Tuning a minibinder against a Marinobacter lipoprotein

The starting design was a 65-residue minibinder that laid its second and third helices across several strands and a helix of its target, an ABC-type transport auxiliary lipoprotein component domain-containing protein from Marinobacter. Every structure and effect on binding described here came from computation, not experiment.

Target sequence: MDLGTDGAPTVLPQTHNASLRVETPLASAPFDGSRILIKPTPYEFQAIREARWRDTAPIMIRDHVISHVRTSQAFRNAIVDTSPANAELTLVSELTAFHVMHQNSKLHVIIRLHTELVQNNQRESICVHNWNIMEPVADSQQESIVQGFSKAANRLGNDLTGWMAECVEQSHKAAQN

Starting binder: HPIPVDELSEAERRALFEALLAGVERGDEDADFALGEFVWRTPDPEERREYMARQRIVWKAVRAR

In silico complex, binder last:
């Protein structure tokens, strides 16, 4: 199973003259694996039988985010954390939810990600944000669940990219004072 | 139902921001996620800029504990 491109990434009007490194989100069990997770009660997670993501959830999120950033043209370039190249900015994150659950008698995809944008030369965080993406799922069929994750990831990728651009703009204004 | 940020007046938004930020200062994770949604949905760019700057300051202070 793979996070698709359900929805078009947004191209932003300005390209900032900065390179961006996208690190793999930190994650702990059960969100550090490749199982499709459901939360049937507030106290437990279960894996959906006979279905797996192509990669671990952190890897898929990293790859999805960098794809959105590159398509958006918001930055000069973007690299993954395994690249030896230098970057001026780093996106550091922690994946704290990647599952489905019932909310208000409807099935939803939940993606929670804590993010921090760091300016590397100053070793200083210039922005922080917690993302709570909730995307309704049409039904409990595996295909519908995967589509819900794809839609949630697309919303996350677009919002996160726009947020990083806003952070850079604001940090430049603050530096002028 | 999600918080209807786009239906609030500026005064109402600012009051909600302060309440959510106070929750973050107390270590309330639900407040932290709600603050994120609220800040990013704030329509006015200058108002959103203020919130983002204050969010960063509080987050650093909490992390330093």
């Amino acid at each position: 199973m793979d996070l698709g491109t359900d929805g078009a990434p947004t191209v932003l009007p300005q390209t900032h003259n900065a390179s961006l490194r996208v690190e793999t989100p930190l994650a702990s069990a059960p969100f550090d694996g490749s199982r499709i997770l459901i939360k049937p009660t507030p106290y437990e997670f279960q894996a959906i039988r006979e279905a797996r993501w192509r990669d671990t959830a952190p890897i898929m999120i990293r790859d999805h985010v960098i794809s959105h950033v590159r398509t958006s043209q918001a930055f000069r370039n973007a690299i993954v954390d395994t690249s030896p190249a230098n970057a001026e900015l780093t996106l550091v994150s922690e994946l704290t939810a990647f599952h489905v659950m019932h909310q208000n008698s409807k099935l939803h995809v939940i993606i929670r990600l804590h993010t921090e944008l760091v300016q590397n030369n100053q070793r200083e965080s210039i922005c922080v944000h917690n993302w709570n993406i909730m995307e309704p799922v049409a039904d409990s069929q595996q295909e519908s669940i995967v589509q819900g994750f794809s839609k949630a990831a697309n919303r996350l990728g677009n919002d996160l990219t726009g947020w990083m651009a806003e952070c850079v703009e604001q940090s430049h204004k603050a530096a002028q004072n | 139902h999600p918080i209807p940020v786009d239906e609030l007046s500026e005064a109402e938004r600012r009051a909600l921001f302060e309440a959510l930020l106070a929750g973050v200062e107390r270590g309330d994770e639900d407040a932290d996620f709600a603050l994120g949604e609220f800040v990013w949905r704030t329509p006015d760019p200058e108002e959103r800029r203020e919130y983002m700057a204050r969010q960063r300051i509080v987050w650093k202070a909490v992390r330093a504990r």

From binder helix 2, Asp32, Phe33 and Gly36 met the target strand spanning His129 to Asn132, while Trp40 lay between that strand and the target helix. From binder helix 3, Arg48, Arg49 and Met52 faced the same helix, and Arg56, Trp59 and Lys60 rested against the strands. Each candidate was made from, and compared with, the best design so far, called the incumbent.

The first candidate carried Trp40Phe. The tryptophan had nestled against the target's Trp131, Asp159, Gly162, Trp163 and Glu166. In predicted binding, the advantage went to the incumbent by a wide margin. The variant could not be placed reliably on the target, so its contacts were unknown, but a smaller ring may have left this broad site underfilled.

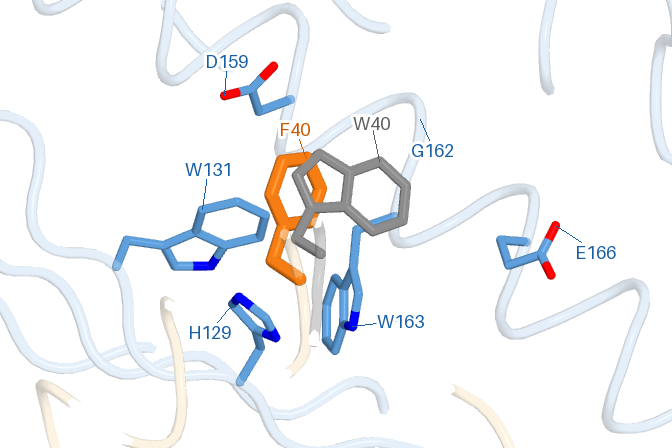
Trp40Phe, with the old side chain in gray, the new one in orange, and target residues including Trp131, Asp159 and Trp163 in blue. Each close-up shows one of several predicted models, with close polar atoms joined by dashes; only those that persist from model to model count as bonds in the text.

Asp30Glu lengthened an acidic side chain on helix 2 that had only grazed the target's Arg112. Predicted affinity stood above the incumbent's, and the mutation was kept. Glu30 formed a salt bridge with that arginine, probably because the extra methylene brought the opposite charges within reach. The binder's Arg49 also gained a backbone hydrogen bond to target Gln170.

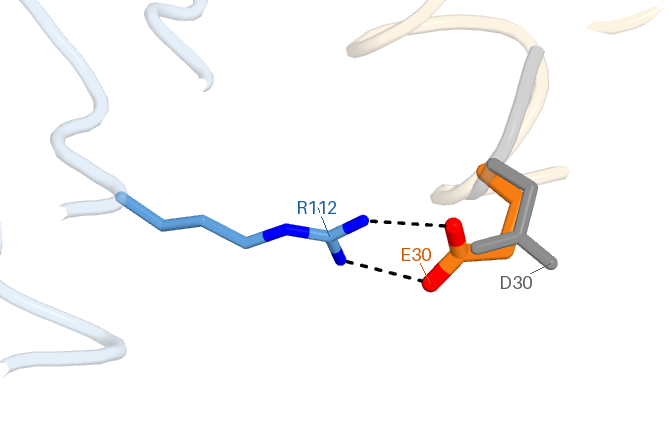
Asp30Glu beside the target's Arg112.

Glu30Phe then put an aromatic ring in place of the glutamate paired with target Arg112. Taken on its own, it appeared to disfavor modelled binding, so Glu30 stayed. The phenylalanine found no lasting contact, and the binder's Phe33 came away from target Trp131. The position seemed to call for a negative charge that could reach the arginine.

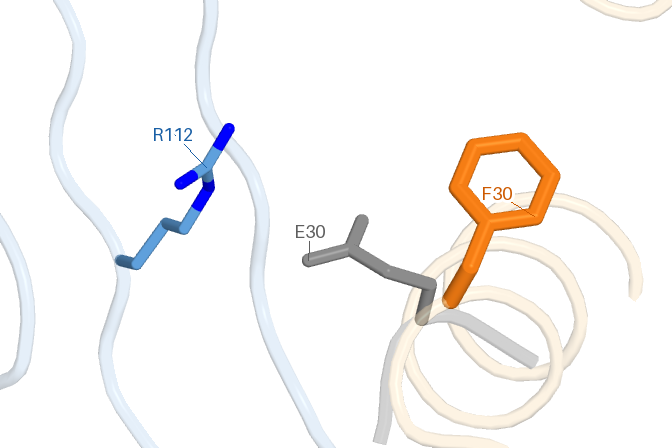
Glu30Phe beside the target's Arg112.

On helix 3, Arg56Ile replaced an arginine that, in the incumbent, leaned on target Ile126 and hydrogen-bonded to its backbone. The computed advantage in binding went strongly to the candidate, which became the incumbent. Ile56 lay along the target's Ser125, Ile126, Cys127 and Val128, and binder Lys60 settled against Ser125 as well. A compact hydrophobic side chain probably suited this largely nonpolar stretch of strand better than a long, flexible, charged one.

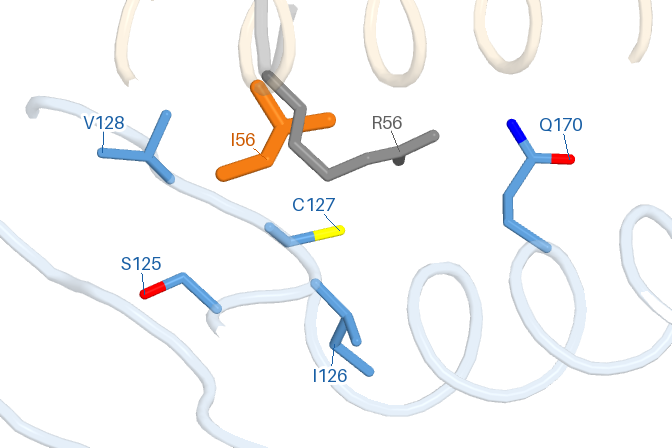
Arg56Ile with target residues Ser125 through Val128 and Gln170.

Met52Trp enlarged a helix 3 residue that had been tucked against the target's Trp163, Glu166 and Cys167. Expected affinity fell below that of the incumbent, which was retained. The tryptophan kept those neighbors and added target Cys127 and Gln170, but binder Glu30 lost its salt bridge to Arg112 and binder Val39 parted from His129 on the target. Making room for the ring may have cost helix 2 more than was gained locally.

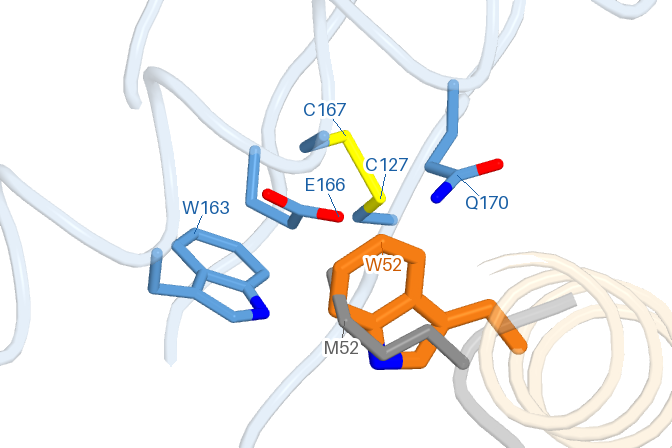
Met52Trp among the target's Cys127, Trp163, Glu166, Cys167 and Gln170.

Phe38Leu changed a helix 2 residue that had no consistent contact with the target. By itself, the mutation was predicted to favor binding, and it joined Glu30 and Ile56 in the incumbent. The leucine did not engage the target either, so the contacts did not explain the gain.

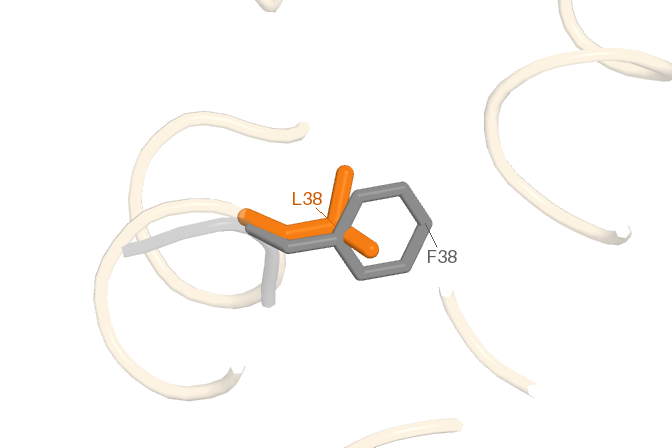
Phe38Leu, with no target residue near enough to draw.

Arg49Lys exchanged one positive side chain for another on helix 3. The arginine had formed a salt bridge with target Glu169 and a backbone hydrogen bond to Gln170, while sitting near the target's positively charged Lys173. Predicted binding was essentially a tie, and Arg49 remained. The lysine gave up both bonds, rested against Gln170 and still lay close to Lys173, suggesting that those bonds offered little net benefit.

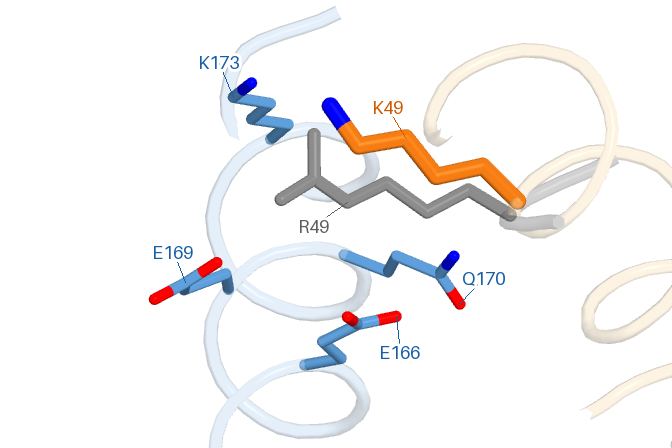
Arg49Lys facing the target's Glu166, Glu169, Gln170 and Lys173.

Met52Asn substituted a short polar residue for the methionine lying against target Trp163, Glu166 and Cys167. Modelled affinity came in below the incumbent's, and the candidate was dropped. Asn52 instead touched target Cys127 and hydrogen-bonded to the backbone of Ile126, and the binder shifted. Its Glu29 took over from Glu30 at target Arg112, and its Arg48 and Arg49 made new contacts along the target helix, but its Gly36 and Val39 lost hold of target His129. With tryptophan also faring worse, methionine's moderate size and flexible, nonpolar chain seemed the better fit.

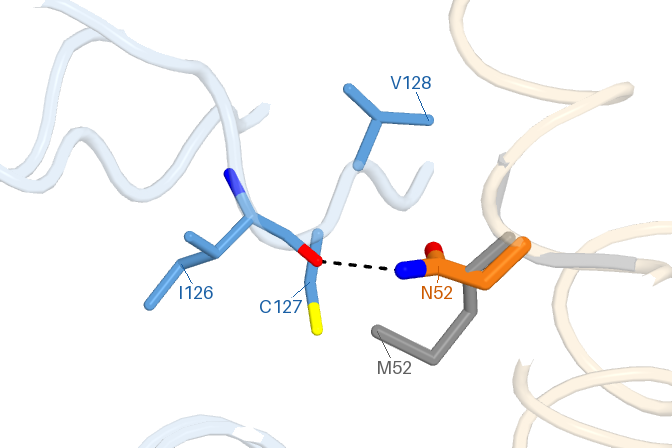
Met52Asn near target Ile126, Cys127 and Val128, with the old binder overlaid on the new pose.

Asp32Arg reversed the charge of a helix 2 residue that touched and hydrogen-bonded to target Asn130. In isolation, it appeared neutral for computed binding, and Asp32 was retained. The arginine made the same kinds of contact with Asn130, whose uncharged amide can either donate or accept a hydrogen bond, a plausible reason for the tolerance. Binder Gln55 gained a hydrogen bond to the backbone of target Val128, and binder Trp59 met target His114, with no evident net effect.

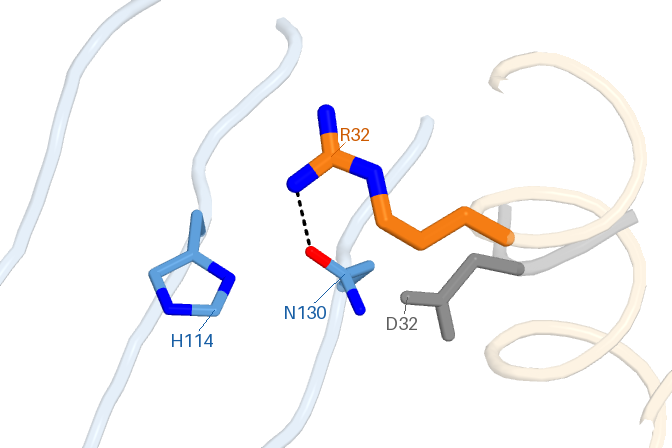
Asp32Arg with the target's His114 and Asn130.

Ile56Leu moved the branch point of the side chain covering target Ser125 through Val128. Neither design had a clear edge in predicted binding, so Ile56 stayed. Leucine covered the same residues, suggesting that hydrophobic character and size mattered more here than exact shape.

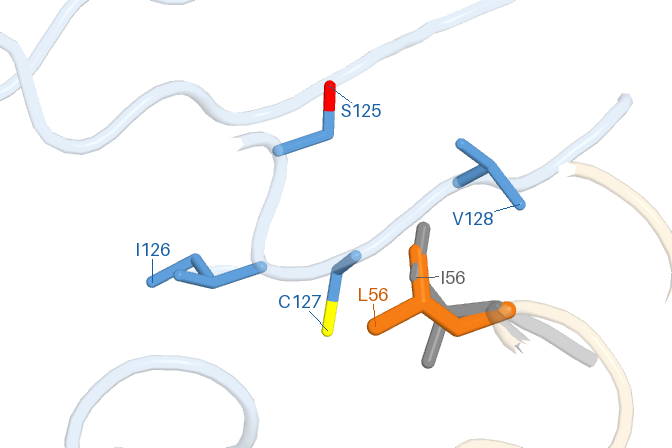
Ile56Leu along the target's Ser125, Ile126, Cys127 and Val128.

Trp59His shrank a ring near the end of helix 3 that had rested on target Glu116 and Val128. Predicted affinity stood below the incumbent's, and the tryptophan was kept. Histidine reached only Val128, and the neighboring binder Lys60 lost both its packing and its hydrogen bond with target Ser125. The smaller, more polar ring probably covered too little of the strands to keep this end of the helix seated.

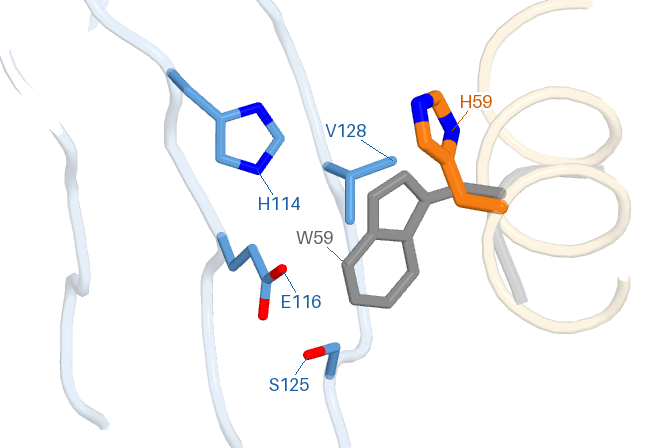
Trp59His with the target's His114, Glu116, Ser125 and Val128.

Arg48Pro replaced the helix 3 arginine that formed a salt bridge with target Glu166. On its own, this mutation was predicted to disfavor binding heavily, and the incumbent held. No dependable bound arrangement emerged. Proline has neither a positive charge nor the backbone amide hydrogen that helices use for bonding, so the lost salt bridge, a distorted helix or both could have been responsible.

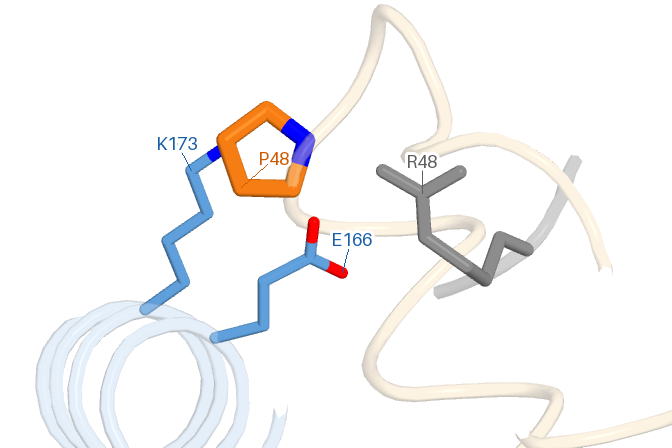
Arg48Pro near target Glu166 and Lys173, with the variant overlaid on the earlier design's pose.

Trp40Tyr put a phenol where the incumbent's tryptophan touched target Trp131, Asp159, Gly162, Trp163 and Glu166 and also hydrogen-bonded to Asp159. In modelled binding, the incumbent kept its place with a large advantage. Tyrosine preserved the hydrogen bond and the contacts with Trp131 and Asp159 but lost the rest, although binder Arg48 now pressed against Glu166. Apparently the hydrogen bond could not make up for thinner coverage of the target helix.

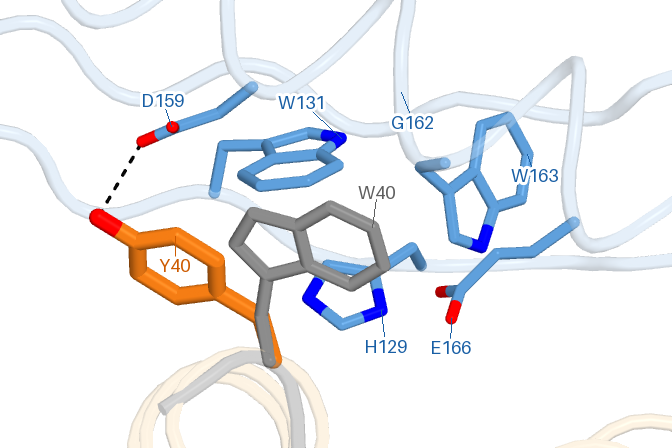
Trp40Tyr amid target residues including Trp131, Asp159, Gly162 and Trp163.

Trp40Met swapped the same tryptophan, bridging target Trp131 and the target helix, for a flexible nonpolar chain. Expected affinity was lower than the incumbent's, and Trp40 stayed. Methionine touched target His129, Trp131 and Trp163 without bonding to Asp159, and binder Arg48 again pressed against target Glu166. The setback was milder than with phenylalanine or tyrosine, perhaps because a pliable chain could adapt to the site better than a rigid single ring.

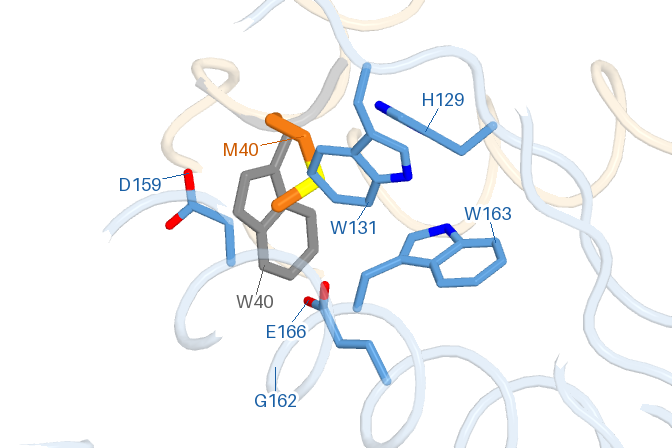
Trp40Met amid target residues including His129, Trp131, Asp159 and Trp163.

Gln55Trp placed a large ring on helix 3, where glutamine had just brushed target Val128 and His129. Taken alone, it appeared to weaken predicted binding sharply, and it was not kept. The tryptophan did settle on both residues, but the binder moved. Its Trp40 and Arg49 picked up contacts, while its Glu30 and Phe33 left target Arg112 and its Gly36 lost the backbone hydrogen bond to target His129. The added bulk probably levered helix 2 out of position.

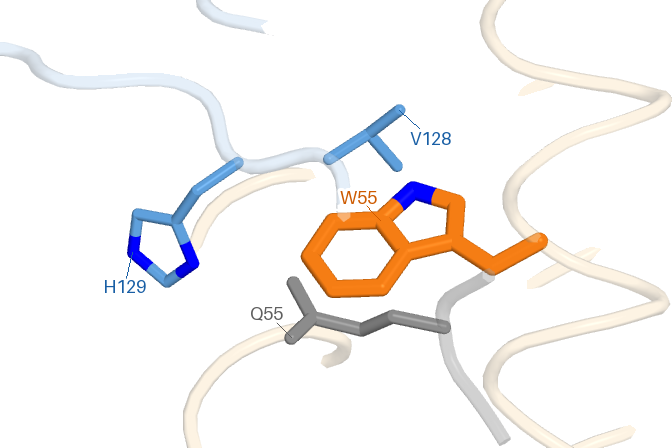
Gln55Trp next to the target's Val128 and His129.

The best design overall carried Asp30Glu, Phe38Leu and Arg56Ile. It ranked far above the start in predicted binding, and its interface was modelled with confidence.

Final binder: HPIPVDELSEAERRALFEALLAGVERGDEEADFALGELVWRTPDPEERREYMARQIIVWKAVRAR

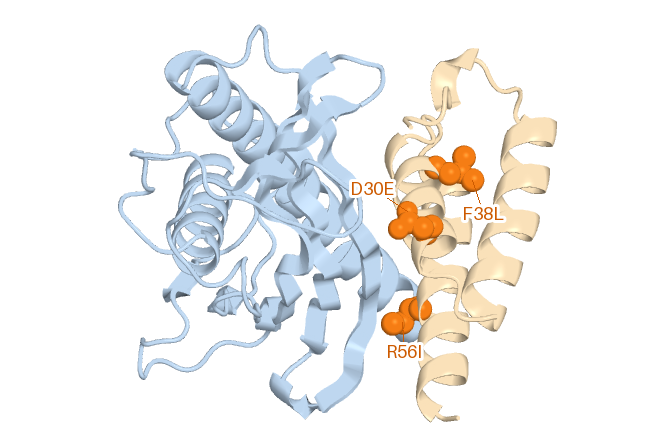
The final complex, with the target in pale blue, the binder in pale orange, and the side chains from Asp30Glu, Phe38Leu and Arg56Ile as orange spheres.

For this target, the predictions favored a closely fitted hydrophobic center. That meant tryptophan at binder position 40, between target Trp131 and the target helix, with methionine at 52 against that helix. On the strands, it meant isoleucine or leucine at binder position 56 and tryptophan at 59, both reaching target Val128. Around this center they favored glutamate at binder position 30 for target Arg112 and arginine at 48 for target Glu166, with binder Phe33, Gly36 and Val39 seated along the target strand from His129 to Asn132. Leucine was preferred to phenylalanine at binder position 38 for reasons the contacts left open, while 32 tolerated arginine and 49 tolerated lysine.

The predictions argued against smaller side chains at binder positions 40 and 59, phenylalanine at 30, proline at 48 and a short polar residue at 52. They also disfavored tryptophan at 52 or 55, where extra local contact came with a looser hold on the target's Arg112 and His129.